The starting design was a 94-residue minibinder that laid its β-strands and adjoining loops against a WapI family immunity protein from Vibrio gallaecicus. All structures were generated by modelling, and binding effects were predicted from them rather than measured.

Target sequence: MKCIVELKTNDEAKSLVFSNIKFFANSLKCHVSINSRGFGYNGSVAFDNVTKFFNDLEAISHLSVGSAELSEDYADHYIKLELNTFGHVILSANLDEYSEHSQHLIINFKTDQTCLKPFLDDLRWAMNKNS

Starting design: MKLDPNYLWEADIEFRLKDTKRVLYSREIYVYAKDVEFDGNRLLVTDAETGEKFVIELEDLEINPNGAVGTGSFILENGEIVRIKVRIFILRKL

Folding the sequences together gives this model.
Amino acid sequence: MKCIVELKTNDEAKSLVFSNIKFFANSLKCHVSINSRGFGYNGSVAFDNVTKFFNDLEAISHLSVGSAELSEDYADHYIKLELNTFGHVILSANLDEYSEHSQHLIINFKTDQTCLKPFLDDLRWAMNKNS
Amino acid sequence: MKLDPNYLWEADIEFRLKDTKRVLYSREIYVYAKDVEFDGNRLLVTDAETGEKFVIELEDLEINPNGAVGTGSFILENGEIVRIKVRIFILRKL
Repeated sequence: MKCIVELKTNDEAKSLVFSNIKFFANSLKCHVSINSRGFGYNGSVAFDNVTKFFNDLEAISHLSVGSAELSEDYADHYIKLELNTFGHVILSANLDEYSEHSQHLIINFKTDQTCLKPFLDDLRWAMNKNS
Repeated sequence: MKLDPNYLWEADIEFRLKDTKRVLYSREIYVYAKDVEFDGNRLLVTDAETGEKFVIELEDLEINPNGAVGTGSFILENGEIVRIKVRIFILRKL
């Protein structure tokens, strides 16, 4: 059974979806699909700071400001969720496609703080199931 | 100390230049637990689909029945430092 984890938004033209989730220790490998009004990213990526990301994401689900960032050792790519004082969450991503020929894609969109906890819970469940 | 033999595994192997972060080599292979061996600081893997063998010199390795993560480095003839990252994940139950 495949787990698909989505950061919900109120705008169907904007999505962040993780699938094909593989997890061990602090490392996550998954397929990431990001769409923002027809512009997007699809690719397989890895992250090596999952514990810190979970702690930070849980914190900003209850706080008024803060951020949580997935990143990979030895790489510059990331996915970041940043909460502002109005309860808005800005997703920003700088992702490599595949190889040295890949281009950096910078994608931003906004969602709400209330979407963070369901996303965190779904991601935790998917990682426990796949570990 | 060994991976659980009841699973098919995915081994992700990545070599990346330290300074520029450029990927020099990247492979995702399927492996059986019996074909993942640890000999001190060496990881030996055999691709289940092709039979190709890889020997990877690591500096650090975390392994238990549920997976492995390893890191290492080496220096190219031109002095550039290459970082090695290996991740071994459960793919599916056999």

On one side of the interface, binder Glu62, Asn64, Asn66 and Val69 gathered around target Phe24, while binder Phe89 lay against target Lys22, Phe23, Phe24, Ser27 and Lys29. The binder's Glu10, Asp12 and Glu28 formed salt bridges with those lysines. On the other side the charges were reversed: binder Arg16, Lys21, Lys85 and Arg87 faced target Asp48, Glu72, Asp73 and Asp76, beside the ring of target Tyr74. Each variant was made from, and compared with, the best design so far, termed the incumbent.

## Variant 1: positions 14 and 69

E14D+V69L was predicted to bind worse, and the starting design remained the incumbent. Binder Asp14 still sat near the like charge of target Glu72, and the larger Leu69 still met target Phe24. Elsewhere, binder Arg16 lost contact with target Tyr74, and binder Lys85 switched from target Asp73 to Glu72. Either substitution could have prompted this rearrangement.

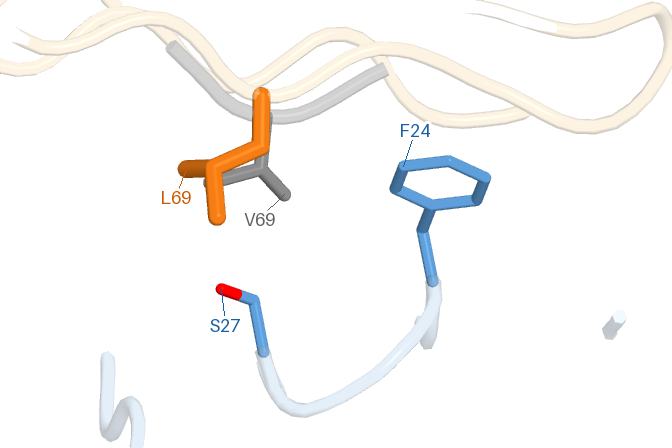
V69L beside target Phe24 and Ser27, with the old side chain in gray, the new one in orange and target residues in blue. The close-ups each come from a single predicted structure, whose polar contacts are dashed; the discussion ignores those that don't recur across predictions.

## Variant 2: positions 1 and 83

The predicted effect of M1P+R83N was positive, and both substitutions were carried forward. The binder's first residue made no consistent target contact in either form, while Asn83, on strand 7, rested against target Tyr74 as arginine had. A short, neutral amide evidently sufficed there, but the contacts did not explain the gain.

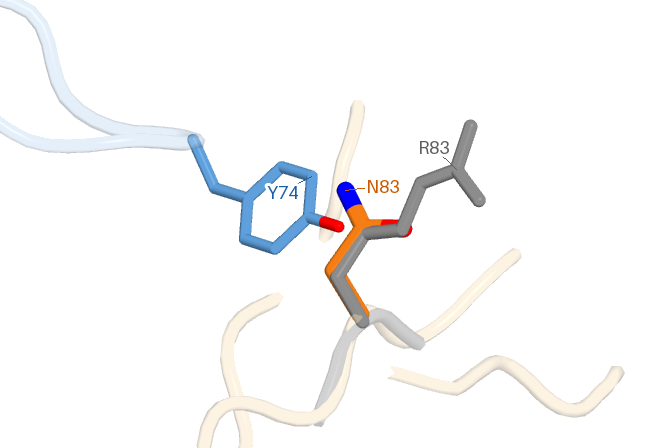
R83N beside target Tyr74.

## Variant 3: positions 31 and 62

V31A+E62I was predicted to bind better and became the incumbent. Binder position 31 lay outside the interface, whereas position 62, on strand 5, touched target Phe24 before and after. Isoleucine offers an aromatic ring a hydrocarbon surface without the cost of stripping water from a carboxylate. This was a plausible source of the gain, although E62I was not tested alone.

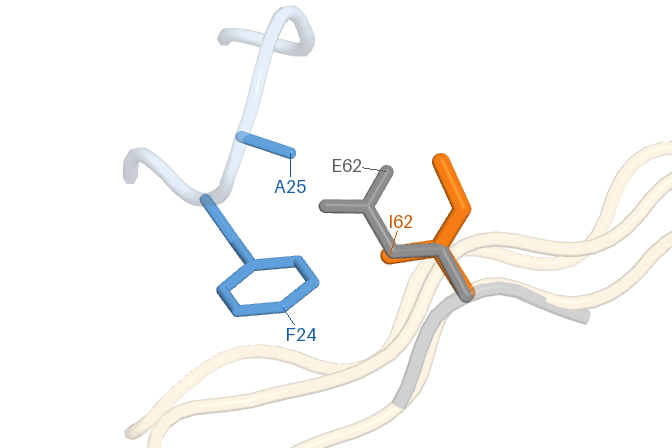
E62I with target Phe24 and Ala25.

## Variant 4: positions 25, 28, 66 and 84

Y25E+E28D+N66K+I84Y left predicted binding about the same and was not retained. Binder Asp28, though shorter, preserved the salt bridge to target Lys29, and Lys66 kept its loop against target Phe24 while also reaching target Ser131. Binder positions 25 and 84 had little or no contact throughout. The substituted residues thus kept their partners, consistent with the neutral result.

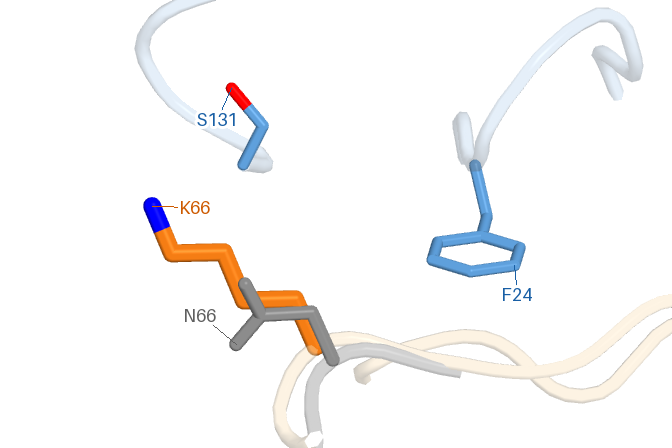
N66K with target Phe24 and Ser131.

## Variant 5: positions 12, 62, 68 and 89

For D12N+I62Q+A68V+F89L, the predicted effect was strongly negative. Binder Asn12 touched target Lys29 but could not form a salt bridge, and a bridge from the incumbent's Glu10 to that lysine also disappeared. Leu89, lacking phenylalanine's broad ring, no longer reached target Phe23 or Ser27. Binder Gln62 put a polar group back beside target Phe24, which Val68 only grazed. Losses of charge pairing and packing probably added up.

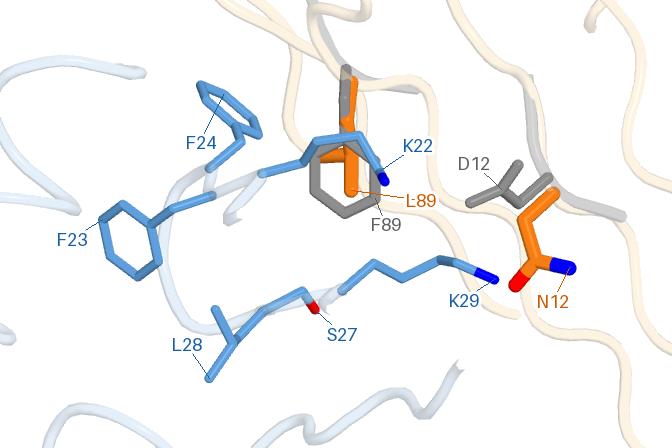
F89L and D12N with target Lys22, Phe23, Phe24, Ser27, Leu28 and Lys29.

## Variant 6: positions 21, 23, 67 and 84

K21Y+V23M+G67M+I84F was predicted to bind far worse, and the binder could not be placed reliably. In the incumbent, Lys21 paired with target Asp76 and Val23 touched target Tyr98, while Gly67 and Ile84 made only marginal contact. Removing the lysine's charge or putting a bulky residue in place of glycine could each have done harm, but these effects were inseparable.

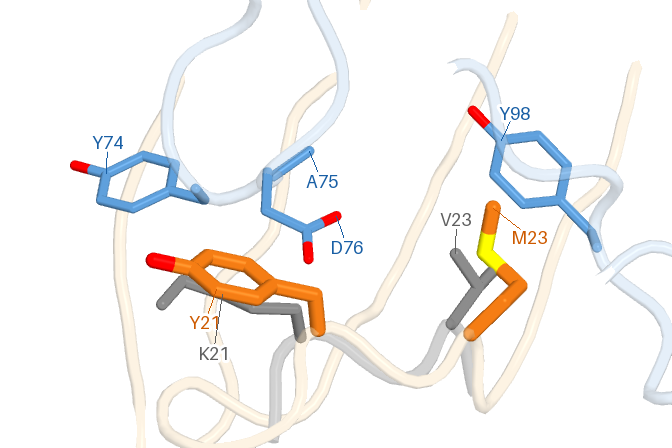
K21Y and V23M with target Tyr74, Ala75, Asp76 and Tyr98.

## Variant 7: positions 31, 38, 62 and 83

A31V+F38K+I62E+N83R, which reversed three retained substitutions, had a negative predicted effect. Binder Glu62 and Arg83 still met target Phe24 and Tyr74, respectively, although binder Lys85 lost contact with the tyrosine. The result fitted a preference for a nonpolar residue at position 62. Positions 31 and 38 lay off the interface but might have affected the binder's fold.

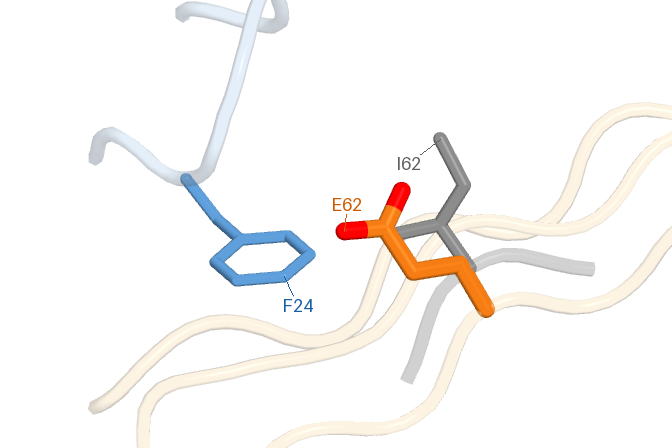
I62E beside target Phe24.

## Variant 8: positions 30, 34, 63 and 71

With Y30K+K34E+I63L+T71S, the design was predicted to bind better, and all four substitutions entered the incumbent. Only binder position 71, on strand 6, consistently touched the target, and serine lay against target Tyr74 as threonine had, despite having one methyl group fewer. The contacts offered no clear reason for the improvement.

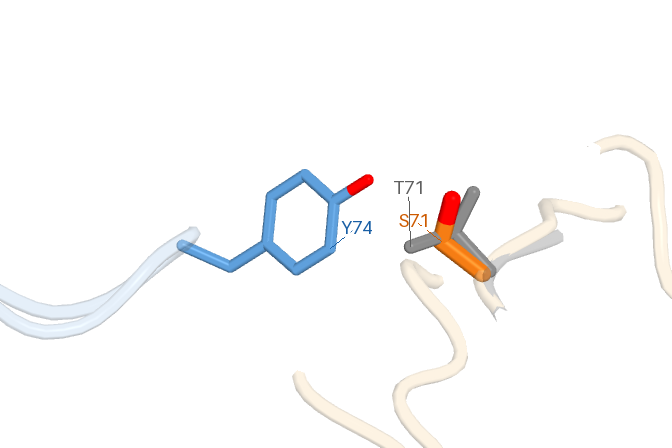
T71S beside target Tyr74.

## Variant 9: positions 16, 87, 88 and 90

The predicted effect of R16M+R87Q+I88V+I90M was large and negative, with no dependable model of the complex. Both binder arginines had formed salt bridges to target Glu72, and Arg87 had also paired with target Asp48, whereas the isoleucines had scarcely reached the target. Withdrawing two positive charges from an acidic surface was the likeliest cause.

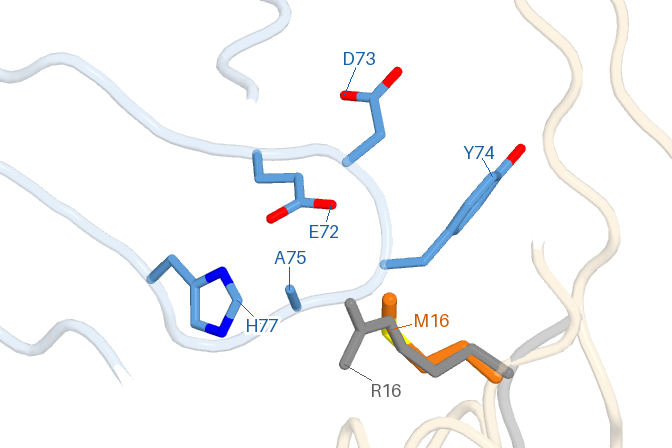
R16M overlaid on the incumbent's pose, with target Glu72, Asp73, Tyr74, Ala75 and His77.

## Variant 10: positions 21, 28, 68 and 85

K21H+E28L+A68Y+K85M was predicted to bind much worse, and its position on the target was uncertain. It removed the binder side chains that had paired with target Asp76 (Lys21), target Lys29 (Glu28), and target Asp48 and Asp73 (Lys85). Charge complementarity probably suffered on both sides of the interface, and the bulk of binder Tyr68 may have compounded the loss.

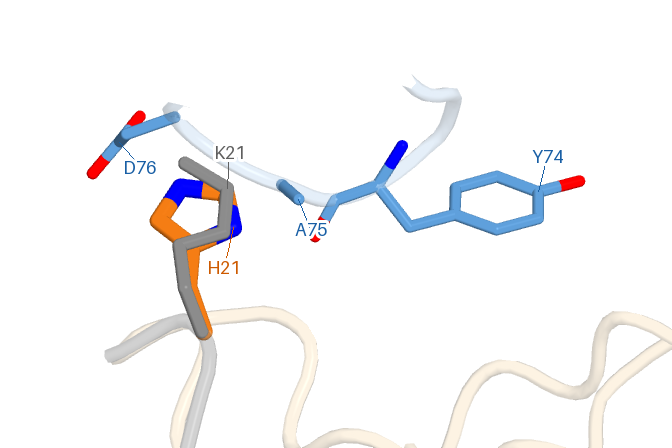
K21H overlaid on the incumbent's pose, with target Tyr74, Ala75 and Asp76.

## Variant 11: positions 66 and 67

N66L+G67M had a strongly negative predicted effect and yielded no reliable binding mode. Binder Asn66 had rested on target Phe24, with Gly67 just brushing the ring where strand 6 began. Adding hydrophobic groups near that ring was therefore not enough. Glycine fits tight spaces and unusual backbone angles, and its replacement, shared with variant 6, may have distorted this segment.

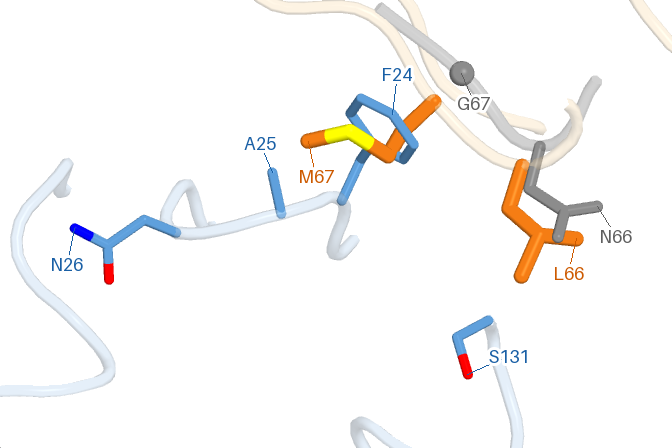
G67M and N66L overlaid on the incumbent's pose, with target Phe24, Ala25, Asn26 and Ser131.

## Variant 12: positions 21 and 64

K21R+N64E was predicted to bind about as well as the incumbent, which was kept. Binder Arg21 preserved the salt bridge to target Asp76 and added packing and a hydrogen bond to the backbone of target Ala75. Any benefit may have been offset by the new charge of binder Glu64 against target Phe24, or by binder Glu14 approaching target Glu97.

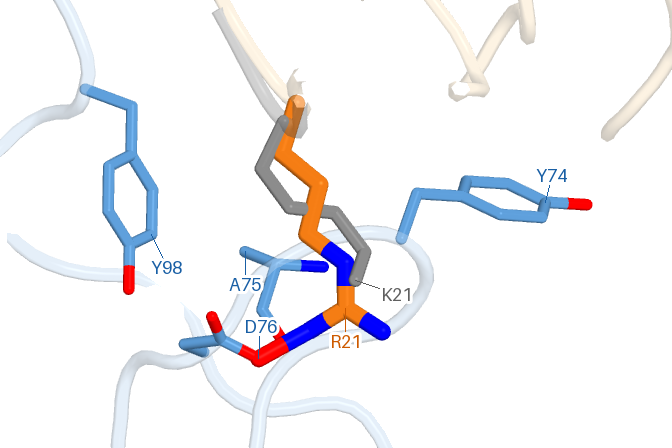
K21R with target Tyr74, Ala75, Asp76 and Tyr98.

## Variant 13: positions 67 and 69

Far worse binding was predicted for G67R+V69Q. Binder Gln69 exchanged valine's packing on target Phe24 for hydrogen bonds to target Ser27 and Asp73, while Arg67 hardly reached target Ala25. Binder Trp9 now met target Phe24, but Ile62 left it, and binder Glu10 lost its bridge to target Lys29. The new contacts apparently did not compensate for the disturbed nonpolar cluster.

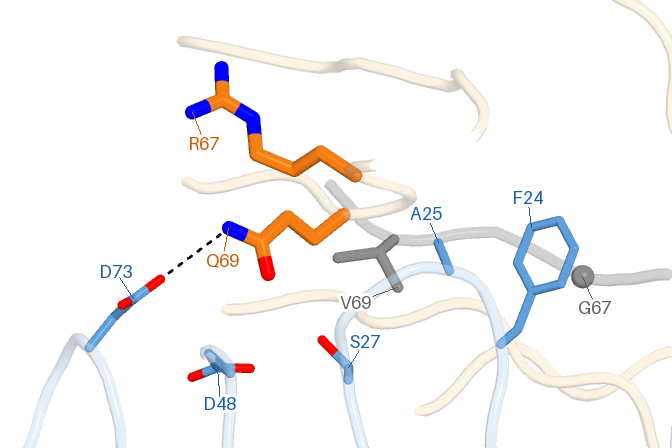
V69Q and G67R with target Phe24, Ala25, Ser27, Asp48 and Asp73.

## Variant 14: positions 66 and 83

The predicted effect of N66G+N83R was roughly neutral, and neither substitution was kept. Binder Gly66 gave up most of the contact with target Phe24, while Arg83 stayed against target Tyr74. Neither asparagine seemed essential, which cautioned against crediting R83N alone for the gain in variant 2.

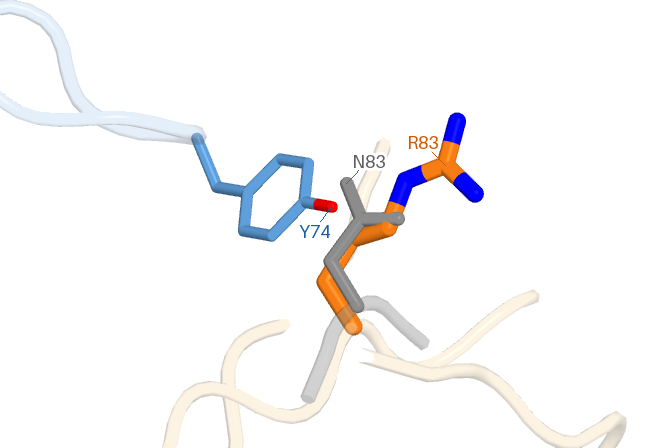
N83R beside target Tyr74.

## Variant 15: positions 16 and 23

R16E+V23A was predicted to bind worse. Charge reversal on binder strand 1 turned a salt bridge with target Glu72 into a like-charge encounter and removed packing on target Tyr74 and Ala75. The small binder Ala23 no longer reached target Tyr98, and salt bridges to target Lys29 and Asp48 were lost from binder Glu10 and Lys85. Repulsion and reduced packing probably both contributed.

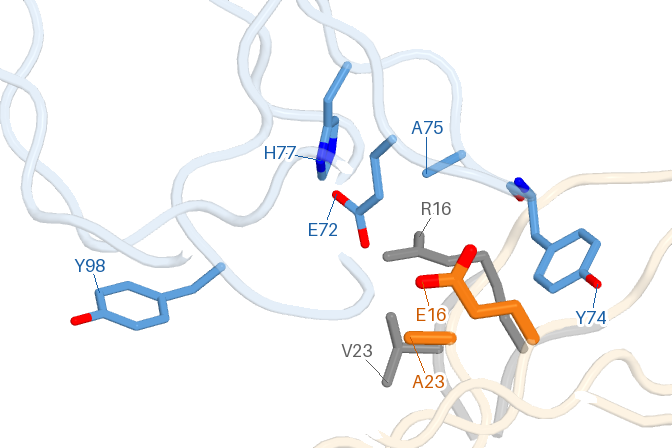
R16E and V23A with target Glu72, Tyr74, Ala75, His77 and Tyr98.

## Variant 16: positions 10 and 14

E10D+E14D made little difference to predicted binding and was not adopted. The shorter binder Asp10 kept its salt bridge to target Lys22 but lost the one to target Lys29, while binder Asp14 remained near target Glu72. Tolerance of E14D here pointed to V69L as the liability in variant 1, although the backgrounds differed.

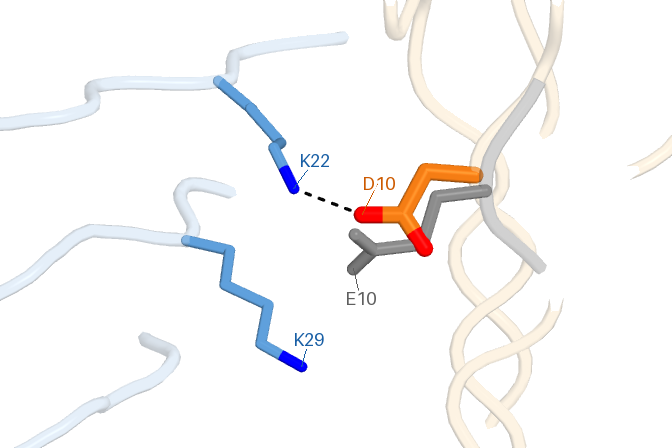
E10D with target Lys22 and Lys29.

## Variant 17: positions 62 and 66

For I62E+N66D, the predicted effect was negative. Both new binder residues touched target Phe24, but Glu62 lacked isoleucine's contact with target Ala25. Carboxylates were presumably poor partners for this nonpolar patch, in agreement with variants 3 and 7, though position 62 again did not change alone.

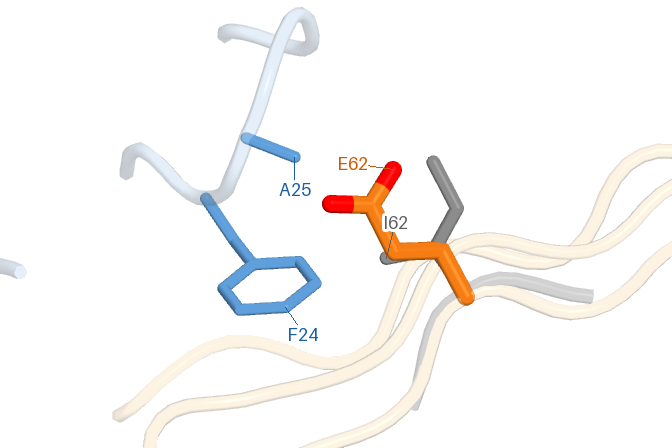
I62E with target Phe24 and Ala25.

## Variant 18: positions 10, 21, 62 and 67

E10R+K21A+I62V+G67N was predicted to bind far worse, and no trustworthy complex emerged. Binder Arg10 put a positive charge where glutamate had paired with target Lys22 and Lys29, and Ala21 could not bridge to target Asp76. The binder also lost Gly67 and some bulk at position 62, leaving several plausible causes.

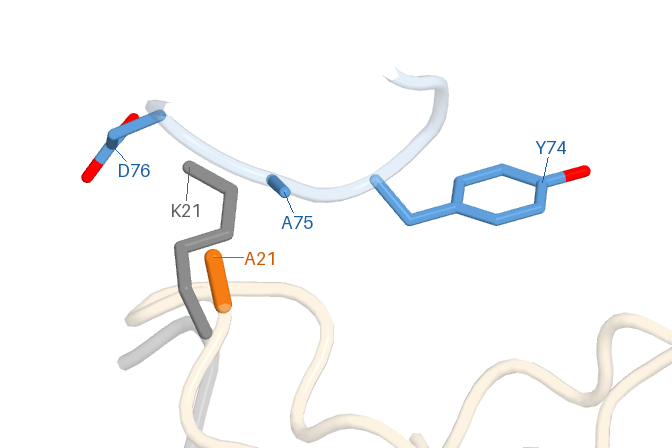
K21A overlaid on the incumbent's pose, with target Tyr74, Ala75 and Asp76.

## Variant 19: positions 23, 66, 69 and 87

V23L+N66L+V69T+R87N had a large negative predicted effect, leaving the binder's placement unresolved. Binder Arg87 had lain on target Ala46 and bridged target Asp48 and Glu72, a role that short, neutral asparagine was unlikely to fill. Thr69 added a hydroxyl where valine had met target Phe24. The binder's new leucines could also have contributed, since N66L appeared in variant 11 as well.

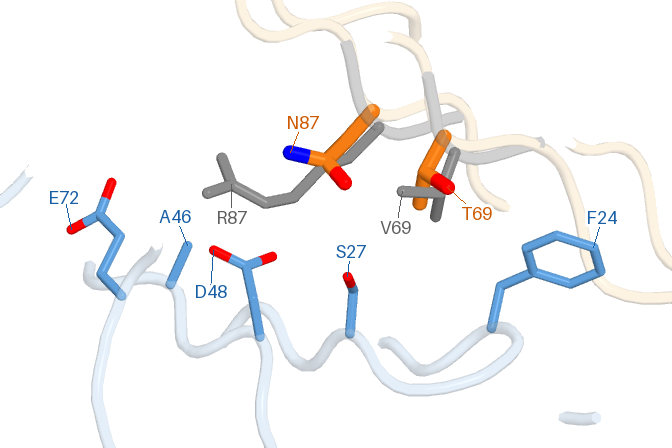
R87N and V69T overlaid on the incumbent's pose, with target Phe24, Ser27, Ala46, Asp48 and Glu72.

## The resulting design and the target's preferences

The best design was variant 8, which carried M1P+Y30K+V31A+K34E+E62I+I63L+T71S+R83N and was predicted to bind far better than the starting design, through a confidently modelled interface.

Final sequence: PKLDPNYLWEADIEFRLKDTKRVLYSREIKAYAEDVEFDGNRLLVTDAETGEKFVIELEDLILNPNGAVGSGSFILENGEIVNIKVRIFILRKL

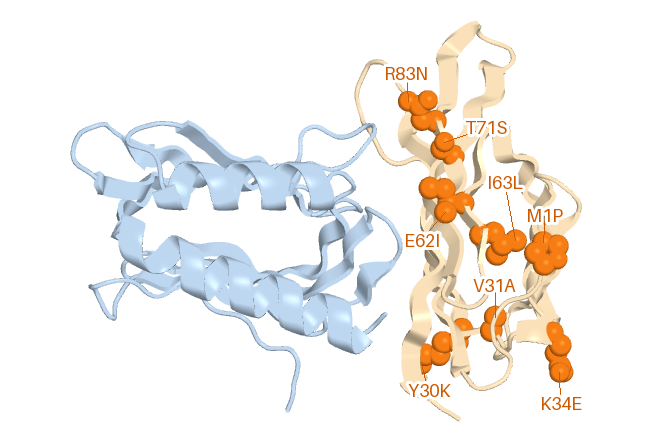
The final complex, with the target in pale blue, the binder in pale orange and side chains that differ from the start as orange spheres.

Because substitutions always came in groups, preferences at individual positions remained inferences. Around target Phe24, the predictions favored closely fitted nonpolar packing by the binder: isoleucine at 62, valine at 69 and an aromatic ring at 89. Every variant that replaced binder Gly67 was predicted to bind far worse, whereas neighboring position 66 accepted lysine or glycine.

The predictions also favored matching both charged regions of the target. Acidic binder residues at 10, 12 and 28 suited target Lys22 and Lys29, while binder Arg16, Lys21, Lys85 and Arg87 suited target Asp48, Glu72, Asp73 and Asp76. Charge seemed to matter more than exact shape at binder positions 10 and 28, which tolerated aspartate, and at 21, which tolerated arginine. Beside target Tyr74, the binder's small polar Ser71 and Asn83 sufficed.

The changes to avoid, on this computed evidence, were neutralizing or reversing the paired charges, giving binder position 67 a side chain, shrinking binder Phe89, and making binder positions 62 or 69 polar.